# Antibody Fv designs against a putative dioxygenase ferredoxin subunit

The target was a putative dioxygenase ferredoxin subunit protein from Gammaproteobacteria.

Target sequence: MTSSDWTAVARVGEIPDQQCLRCDIDDEPIAVYNLRGEYFAIEDRCSHDDGELADGWVENGCAVCPRHGARFDIRTGRVTAPPAYEDIHSFPLRVVGDVIEVYDDRD

Starting Fv, numbered sequentially along each chain: VH: QVQLQQWGAGLLKPSETLSLTCAVYGGSLSDSFDSWIRQPPGKGLEWIGEIHDDGKTNYNPSLKSRVTMSVDTSKNQFSLKVSSVTAADTAVYFCARWLNPPGLKIVWGKGTTVTVSS VL: QSVLTQPPSASGTPGQRVSISCSGSSSNIFYNTVWWYQQLPGTAPKLLIFEDNQRPSGVPDRFSGSKSGTSASLAISGLRSEDEADYYCAALDSSLKMTVFGTGTKVTVL

A model of the two together, with the target as the first chain:
């Protein structure tokens, strides 16, 4: 593990339930979701067409792409519905005090 | 309400090309994707592939060498071709449209029976 | 090709509960969601359950889905004569990069 830093992205309470906040880490778009007070970070990207998931909505704990309706499990980044067939990256996330931090663990 | 109508030649000889068309009524091809599924007599469902409004496709690997799909947005239609047919391609062929409202909705055509003579 | 395995048949009398199993693998059911389709005789399939246990609008709540590990189950409570149909599970398969279907289960209402 390198000494890379965690990135502060939001405070607890700033992301409404079943919604997300966009951020960029290492020039990669990331979406941070609130699911019933638990926080998760995934790529803000549909693996099908590179559309932004943050423009869509949440159903059944999945991010729904507004373009063609591909779906991804927010907790894991795993694809759950066509027309995407590849997972997206899920990022380590922690809450320190009331600050939400994300770590880009991609090599 | 979105409805699908499908048509194409129902009787083919071996080595011919199967060609089917599906027309979309009550909606446009944009912002969705469409698929083809087939069902041999007395057998289960087999996914053939899908096509998106920008023409991007994804095909069943076992059929990919013989399958071509296309979309015609001006006519609100999408099509399937299967080349070099054999008796194993005898099936009912369904088109389906995947709609992206809150929740999920799939609309199916009524099916086209294709028989490949021996 | 069917990749998911279902029993070929199941039966019950009106009012009973019938369950249909669907067995898959880590590349499909374990990591991805399970979908269920109902196909009435002579008709196209109809989406019954999506994302393991979600019902589309218009599907009665006597249909329910569940998943555990590499297996899934569809339950029909309060069985009715109109439920006599073929039922197929389906899932995305990460290795094949496609939708795979189960072998199908014919439900007979006695």
């Amino acid at each position: 593990m390198t000494s890379s830093d965690w990135t502060a992205v939001a405070r607890v309470g700033e992301i409404p339930d079943q919604q997300c906040l966009r951020c960029d880490i290492d020039d990669e778009p990331i979406a941070v979701y609130n699911l019933r007070g638990e926080y998760f970070a995934i790529e803000d990207r549909c693996s099908h067409d590179d559309g932004e998931l943050a423009d869509g909505w949440v159903e059944n704990g999945c991010a729904v792409c507004p373009r063609h309706g591909a779906r991804f499990d927010i907790r894991t980044g795993r694809v759950t519905a066509p027309p995407a067939y590849e997972d997206i990256h899920s990022f380590p996330l922690r809450v320190v005090g009331d600050v939400i931090e994300v770590y880009d663990d991609r090599d | 309400q979105v409805q699908l109508q499908q048509w194409g030649a129902g009787l083919l000889k071996p080595s011919e090309t199967l060609s089917l068309t599906c027309a979309v009524y009550g909606g446009s091809l944009s912002d969705s994707f469409d698929s083809w599924i087939r069902q041999p007599p007395g057998k289960g469902l087999e996914w053939i592939g899908e096509i998106h409004d920008d023409g991007k496709t994804n095909y069943n690997p076992s059929l990919k060498s013989r399958v071509t799909m296309s979309v015609d947005t001006s006519k609100n239609q999408f099509s399937l071709k299967v080349s070099s047919v054999t008796a194993a391609d005898t099936a009912v062929y369904f088109c389906a449209r995947w709609l992206n409202p809150p929740g999920l909705k799939i609309v199916w055509g009524k099916g086209t029976t294709v028989t490949v003579s021996s | 090709q069917s990749v998911l395995t279902q029993p070929p048949s199941a039966s019950g009398t009106p009012g009973q509960r019938v369950s249909i199993s669907c067995s898959g693998s880590s590349s499909n059911i374990f990591y991805n969601t399970v979908w269920w389709y109902q196909q009435l005789p002579g008709t196209a399939p109809k989406l019954l359950i999506f994302e393991d246990n979600q019902r589309p609008s218009g599907v009665p709540d006597r249909f329910s889905g569940s998943k555990s590990g590499t297996s899934a189950s569809l339950a029909i409570s309060g069985l009715r004569s109109e439920d006599e149909a073929d039922y197929y599970c389906a899932a995305l398969d990460s290795s094949l990069k496609m939708t795979v279907f189960g072998t199908g289960t014919k439900v007979t209402v006695l």

All structures and binding effects described here were computed predictions, not experimental findings.

## Heavy-chain N100->V and light-chain L92->T

The short version for this pair: far worse predicted binding than the starting design, the first baseline. Heavy-chain N100 had hydrogen-bonded to the backbone of target C65 and P66, while light-chain L92 lay against target V79 through P82 and Y85. Valine cannot make those side-chain bonds and threonine offers less nonpolar surface, so either could have hurt. No reliable pose emerged.

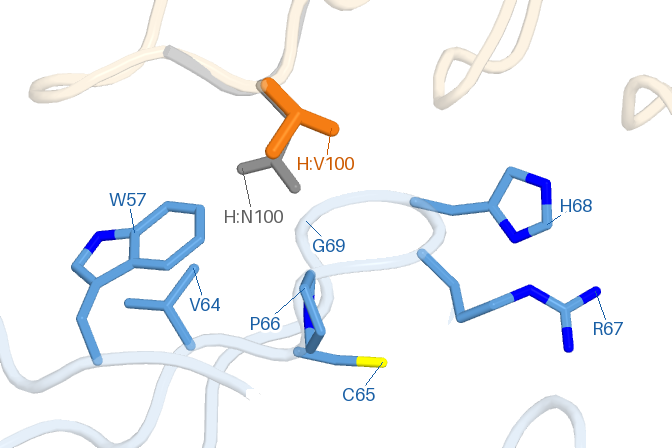
Heavy-chain N100->V near target W57, C65 and P66, with the old side chain gray, the new one orange and target residues blue. Only one of the repeated predictions is pictured each time, with dashes for its possible hydrogen bonds; the text counts only contacts that most of the models share.

## Heavy-chain K56->Y, light-chain E51->T and K97->H

Predicted affinity fell sharply, and the complex could not be modelled with confidence. Light-chain E51 and K97 had formed salt bridges with target R71 and E86, respectively, and heavy-chain K56 had bonded to the target H48 backbone. Losing those charge pairs was a plausible cause.

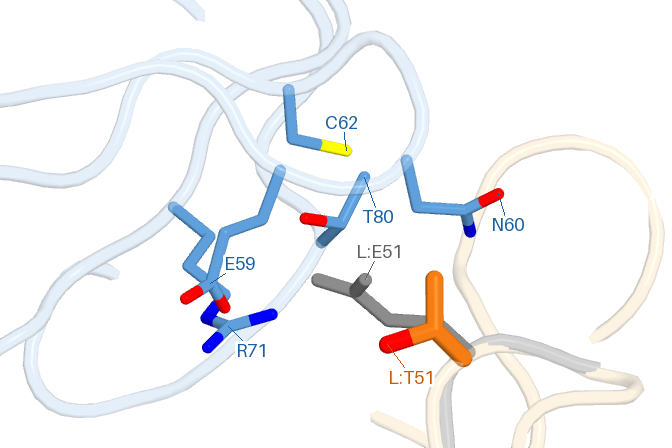
Light-chain E51->T overlaid on the baseline pose, near target N60, R71 and T80.

## Heavy-chain D53->T and G103->Q, light-chain T33->L

These replacements strongly disfavored predicted binding. Each original residue had made a hydrogen bond: heavy-chain D53 to target H68, the heavy-chain G103 backbone to target E59, and light-chain T33 to the target T80 backbone. Lost bonds or added bulk may have been responsible, but there was no dependable structure to inspect.

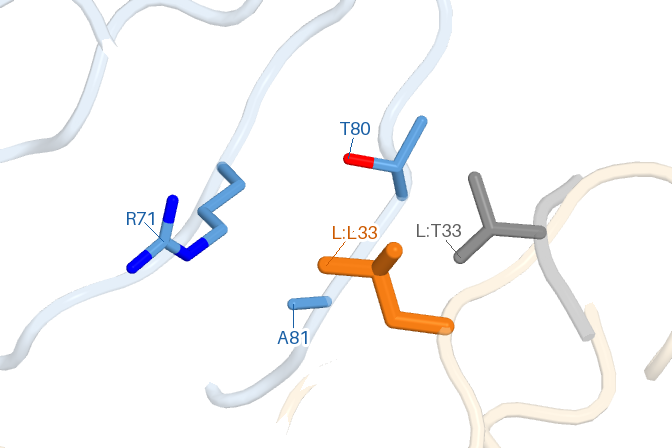
Light-chain T33->L beside target R71, T80 and A81.

## Heavy-chain K56->R and P102->R, light-chain Y31->F

Against the baseline, this design was computed to be far worse, with its placement uncertain. Heavy-chain P102 had only grazed target W57 and E59, and light-chain Y31 had rested on target R78. Since the other two replacements were conservative, losing proline's restraint on CDR-H3 was one reasonable suspect.

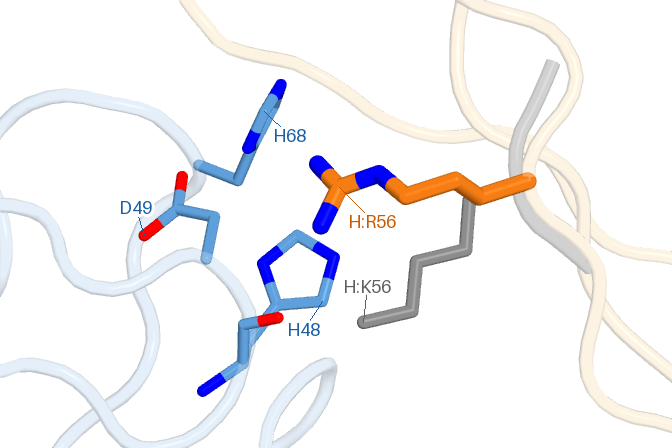
Heavy-chain K56->R overlaid on the baseline pose, near target H48, D49 and H68.

## Heavy-chain D53->S, light-chain E51->L and Q54->N

In short, binding was predicted to be far worse, and no convincing pose was found. Besides pairing with target R71, light-chain E51 had hydrogen-bonded to target N60 and T80, none of which leucine can do. Shortening light-chain Q54 and heavy-chain D53 may also have put their respective target partners, N60 and H68, out of reach.

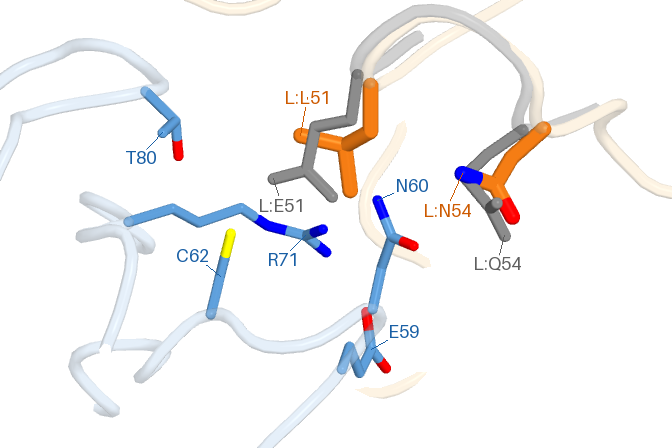
Light-chain E51->L and Q54->N overlaid on the baseline pose, near target N60, R71 and T80.

## Heavy-chain H52->T, light-chain T33->S and T99->W

Predicted affinity went up, and this design became the baseline. Light-chain T99 had scarcely reached target Y85, whereas tryptophan packed against both target P82 and Y85. Heavy-chain T52 gave up histidine's hydrogen bond to target H48 but added target H68 to its packing, and light-chain S33 kept the bond to the target T80 backbone. An indole suits proline and tyrosine rings, although its contribution was not isolated.

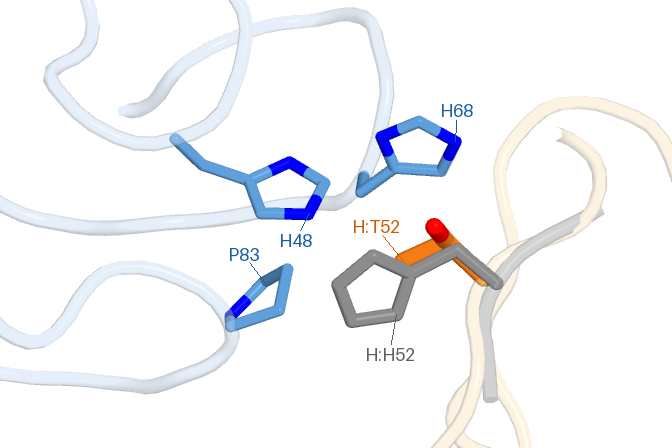
Heavy-chain H52->T among target H48, H68 and P83.

## Heavy-chain N100->W, light-chain E51->H and N53->Q

Together these strongly disfavored modelled binding and left the pose unresolved. Heavy-chain N100 had bonded to the backbone of target C65 and P66, while light-chain N53 only brushed target N60. Histidine at light-chain 51 removed the negative charge facing target R71, a possible cause that could not be separated from the other replacements.

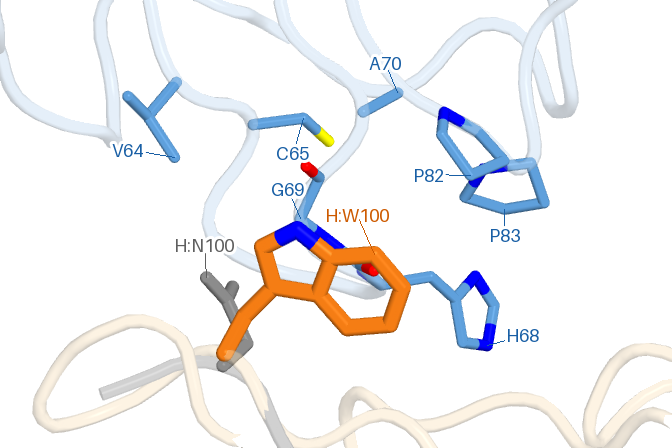
Heavy-chain N100->W overlaid on the baseline pose, near target C65, H68 and G69.

## Heavy-chain F33->W, N58->W and P102->L

Relative to the baseline, the prediction was far worse, without a trustworthy pose. Heavy-chain F33 had already packed against target P82 and P83, and heavy-chain N58 against target Y85. Two tryptophans may have overfilled that region, and CDR-H3 again lost a proline.

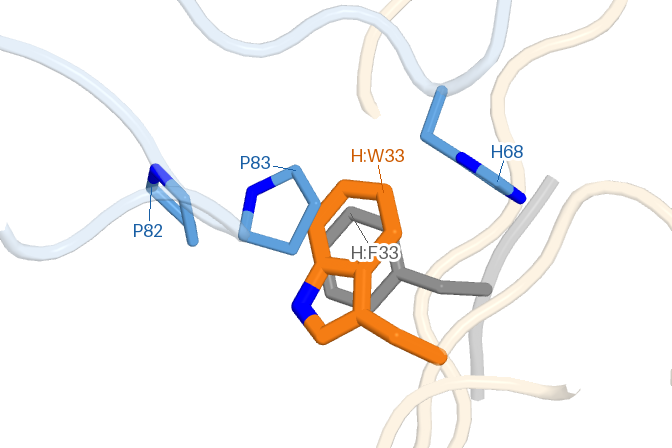
Heavy-chain F33->W beside target H68, P82 and P83.

## Light-chain Y31->V, S33->D and M98->T

The short version here: far worse predicted binding, with no settled pose. Light-chain Y31 had lain on target R78 and bonded to target D87, contacts ill suited to valine. Light-chain S33 had bonded to the target T80 backbone, where a carboxylate might be a poor substitute for a hydroxyl. Light-chain M98 had been marginal to the interface.

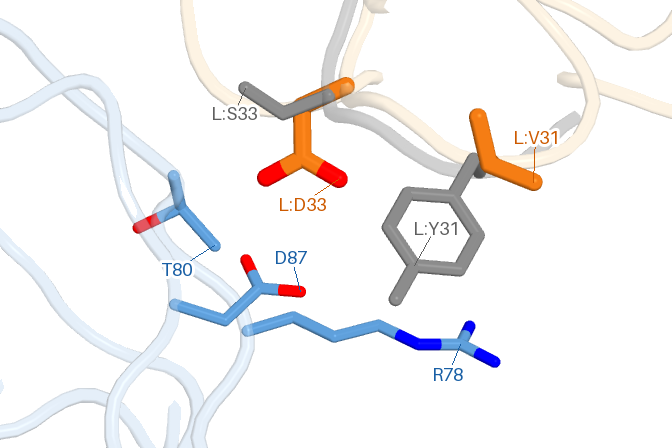
Light-chain S33->D and Y31->V overlaid on the baseline pose, near target R78, T80 and D87.

## Light-chain N32->V and S33->G

Predicted affinity went down. Light-chain V32 gained packing on target T80 and A81, but light-chain G33 lost serine's bond to the target T80 backbone. Further away, heavy-chain N100 lost contacts with target P66 and H68, and heavy-chain E50 with target P83. The new nonpolar contact apparently did not cover those losses.

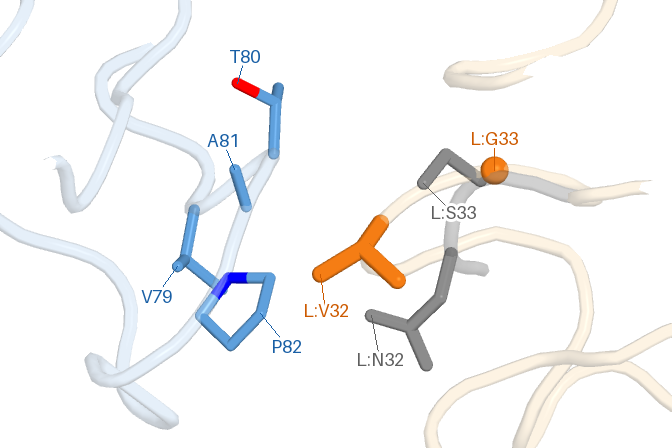
Light-chain N32->V and S33->G near target V79, T80 and A81, with the old binder overlaid on the new pose.

## Heavy-chain D31->N and light-chain Y31->R

This pair had a roughly neutral influence on predicted binding and was not kept. Light-chain R31 formed a salt bridge with target D87, but traded tyrosine's packing on target R78 for a close approach of like charges. Heavy-chain N31 picked up packing on target H68, while heavy-chain N100 lost that contact and its bond to target C65. Gains and losses seemed to cancel.

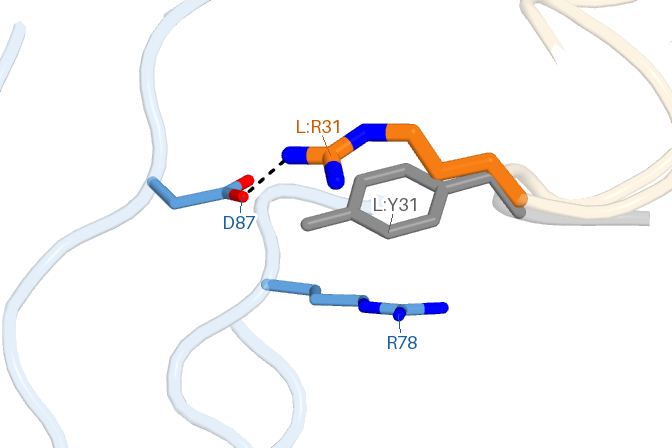
Light-chain Y31->R beside target R78 and D87.

## Heavy-chain P102->Y, light-chain Y31->W and L92->K

Compared with the baseline, computed binding was far worse, and the Fv could not be reliably placed. Light-chain L92 had sat against target V79, A81 and Y85, a largely nonpolar patch where burying lysine's charge should be costly. The two larger aromatic residues could also have contributed.

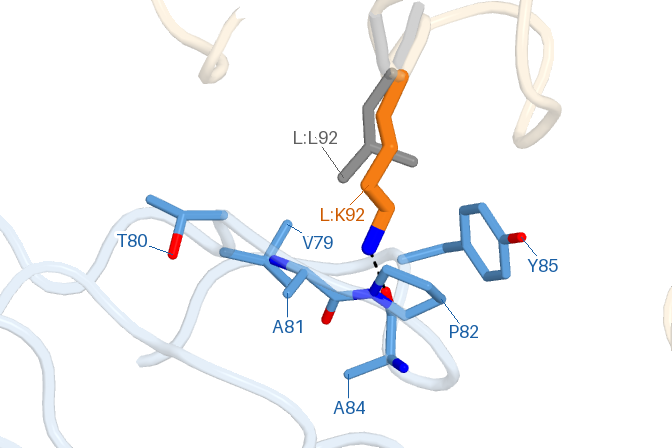
Light-chain L92->K among target V79, A81 and Y85.

## Heavy-chain E50->L, K56->N and G103->E

In brief, this design was predicted to bind worse. Heavy-chain L50 still packed on target P83 but lost glutamate's hydrogen bond and packing with target Y85. Heavy-chain N56 and E103 only skimmed target H48 and E59, where their predecessors had made hydrogen bonds. Extra contacts from light-chain Y31 and W99 apparently did not compensate.

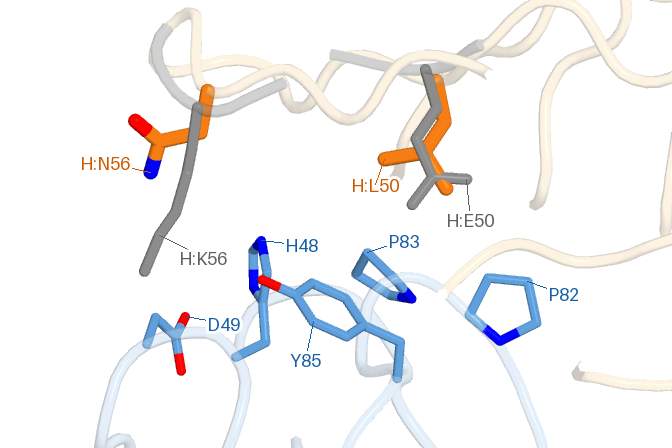
Heavy-chain E50->L and K56->N near target H48, P83 and Y85.

## Light-chain N32->S, L92->V and M98->L

Predicted affinity rose sharply, and all three replacements entered the baseline. Light-chain N32 had hardly met target V79, whereas serine hydrogen-bonded to its backbone, and neighboring light-chain S33 gained packing on target T80. Light-chain V92 kept target A81 and Y85 but lost V79, and light-chain L98 stayed peripheral. A closer fit of CDR-L1 along the target backbone was the most visible explanation, though no replacement was tested alone.

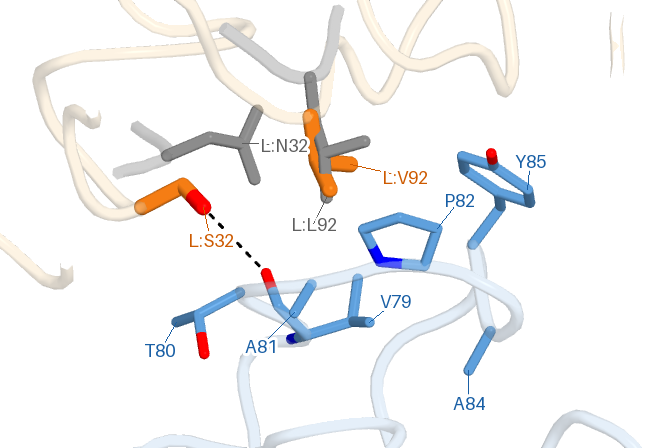
Light-chain L92->V and N32->S near target V79, T80, A81 and Y85.

## Heavy-chain D31->H and T52->N, light-chain N53->H

These changes strongly disfavored predicted binding. Heavy-chain N52 made a hydrogen bond to target H48 but lost threonine's packing on target H48, H68 and P83. Heavy-chain 31 remained at the fringe, and light-chain 53 had no stable contact before or after. This suggested that packing at heavy-chain 52, which histidine had also supplied, mattered more than a hydrogen bond alone.

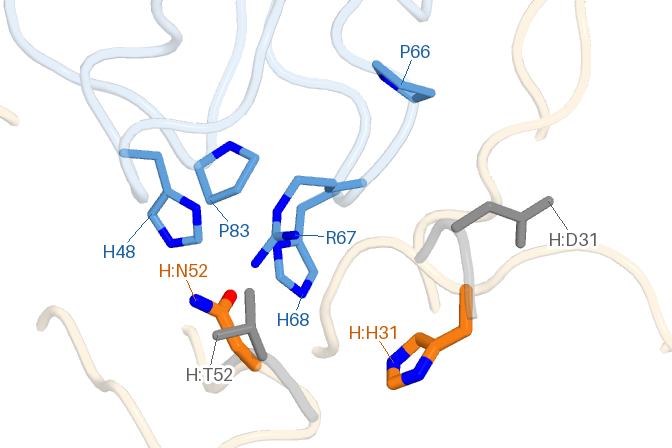
Heavy-chain T52->N and D31->H near target H48, R67, H68 and P83.

## Heavy-chain S32->R, K56->M and P102->A

Set against the baseline, this design was predicted to be far worse and gave no credible pose. Methionine could not reproduce the bond from heavy-chain K56 to the target H48 backbone. Heavy-chain S32 had lightly touched target R67 and H68, so arginine there risked repulsion, while alanine may have loosened CDR-H3.

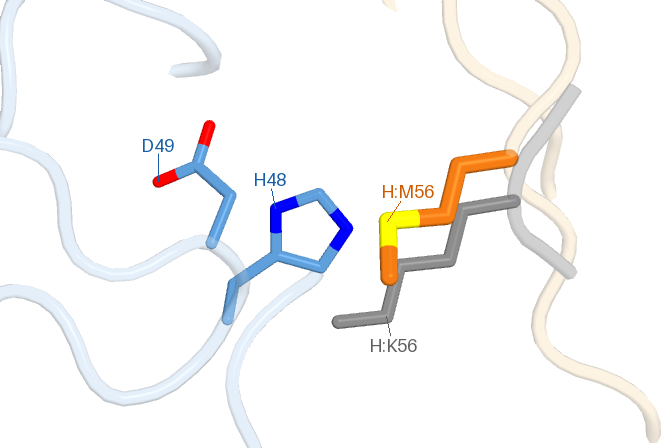
Heavy-chain K56->M overlaid on the baseline pose, near target H48 and D49.

## Heavy-chain N100->W and light-chain V92->L

The short version for this pair: better predicted binding, and a new baseline. Heavy-chain W100 kept asparagine's packing on target W57 and G69, added target R67 and H68, and bonded to the target backbone at P66 instead of C65. The restored light-chain L92 added target V79 and P82. Heavy-chain T52 and G103 gained bonds to target H48 and R71, respectively, although heavy-chain D54 approached the like-charged target D49.

Broader packing at both replaced sites probably helped. The same tryptophan had fared badly alongside light-chain E51->H and N53->Q, which pointed to those companions, or the older background, as the earlier problem.

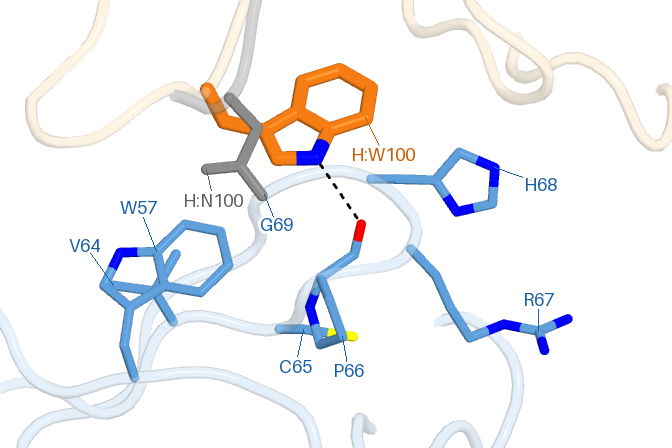
Heavy-chain N100->W against target W57, P66, R67, H68 and G69.

## Heavy-chain W100->N, light-chain Y31->R and W99->T

Predicted affinity dropped, so the baseline stood. Heavy-chain N100 gave up the packing on target R67 and H68, and light-chain T99 lost that on target P82. Light-chain R31 again paired with target D87 while sitting near target R78. Because that arginine had appeared in a neutral design, removing the tryptophans was the likelier cause.

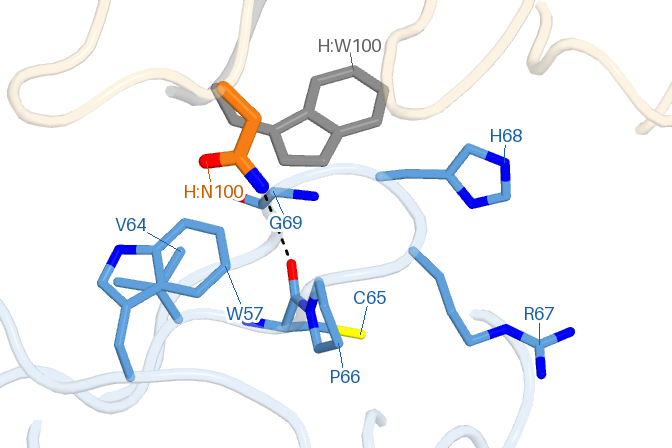
Heavy-chain W100->N beside target W57, C65, R67 and H68.

## The final design and what this target wants

The best design carried heavy-chain H52->T and N100->W with light-chain N32->S, T33->S, M98->L and T99->W. It was predicted to bind far better than the start, with a confidently modelled interface.

Final sequence: VH: QVQLQQWGAGLLKPSETLSLTCAVYGGSLSDSFDSWIRQPPGKGLEWIGEITDDGKTNYNPSLKSRVTMSVDTSKNQFSLKVSSVTAADTAVYFCARWLWPPGLKIVWGKGTTVTVSS VL: QSVLTQPPSASGTPGQRVSISCSGSSSNIFYSSVWWYQQLPGTAPKLLIFEDNQRPSGVPDRFSGSKSGTSASLAISGLRSEDEADYYCAALDSSLKLWVFGTGTKVTVL

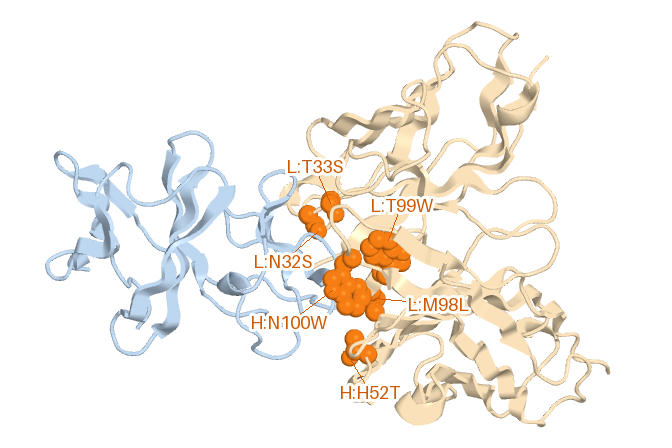
The whole final complex, with the target pale blue, the binder pale orange and side chains that differ from the start as orange spheres.

The predictions favored nonpolar and aromatic cover for target V79, A81, P82, P83 and Y85, supplied by light-chain W35, L92 and W99 and heavy-chain F33 and W98. They also favored small hydroxyl side chains at light-chain 32 and 33 along the target V79 and T80 backbone, threonine at heavy-chain 52 against target H48 and H68, and tryptophan at heavy-chain 100 over target W57 and P66 through G69.

Around that packing, they favored keeping the salt bridges from light-chain E51 and K97, the hydrogen bonds from heavy-chain E50, D53 and K56, and the heavy-chain P102 and G103 pair. Designs were predicted to suffer when they put charge at light-chain 33 or 92, removed it from light-chain 51, or exchanged hydrogen-bonding side chains for aliphatic ones. Every design changed several residues, so each single-position preference remained an inference.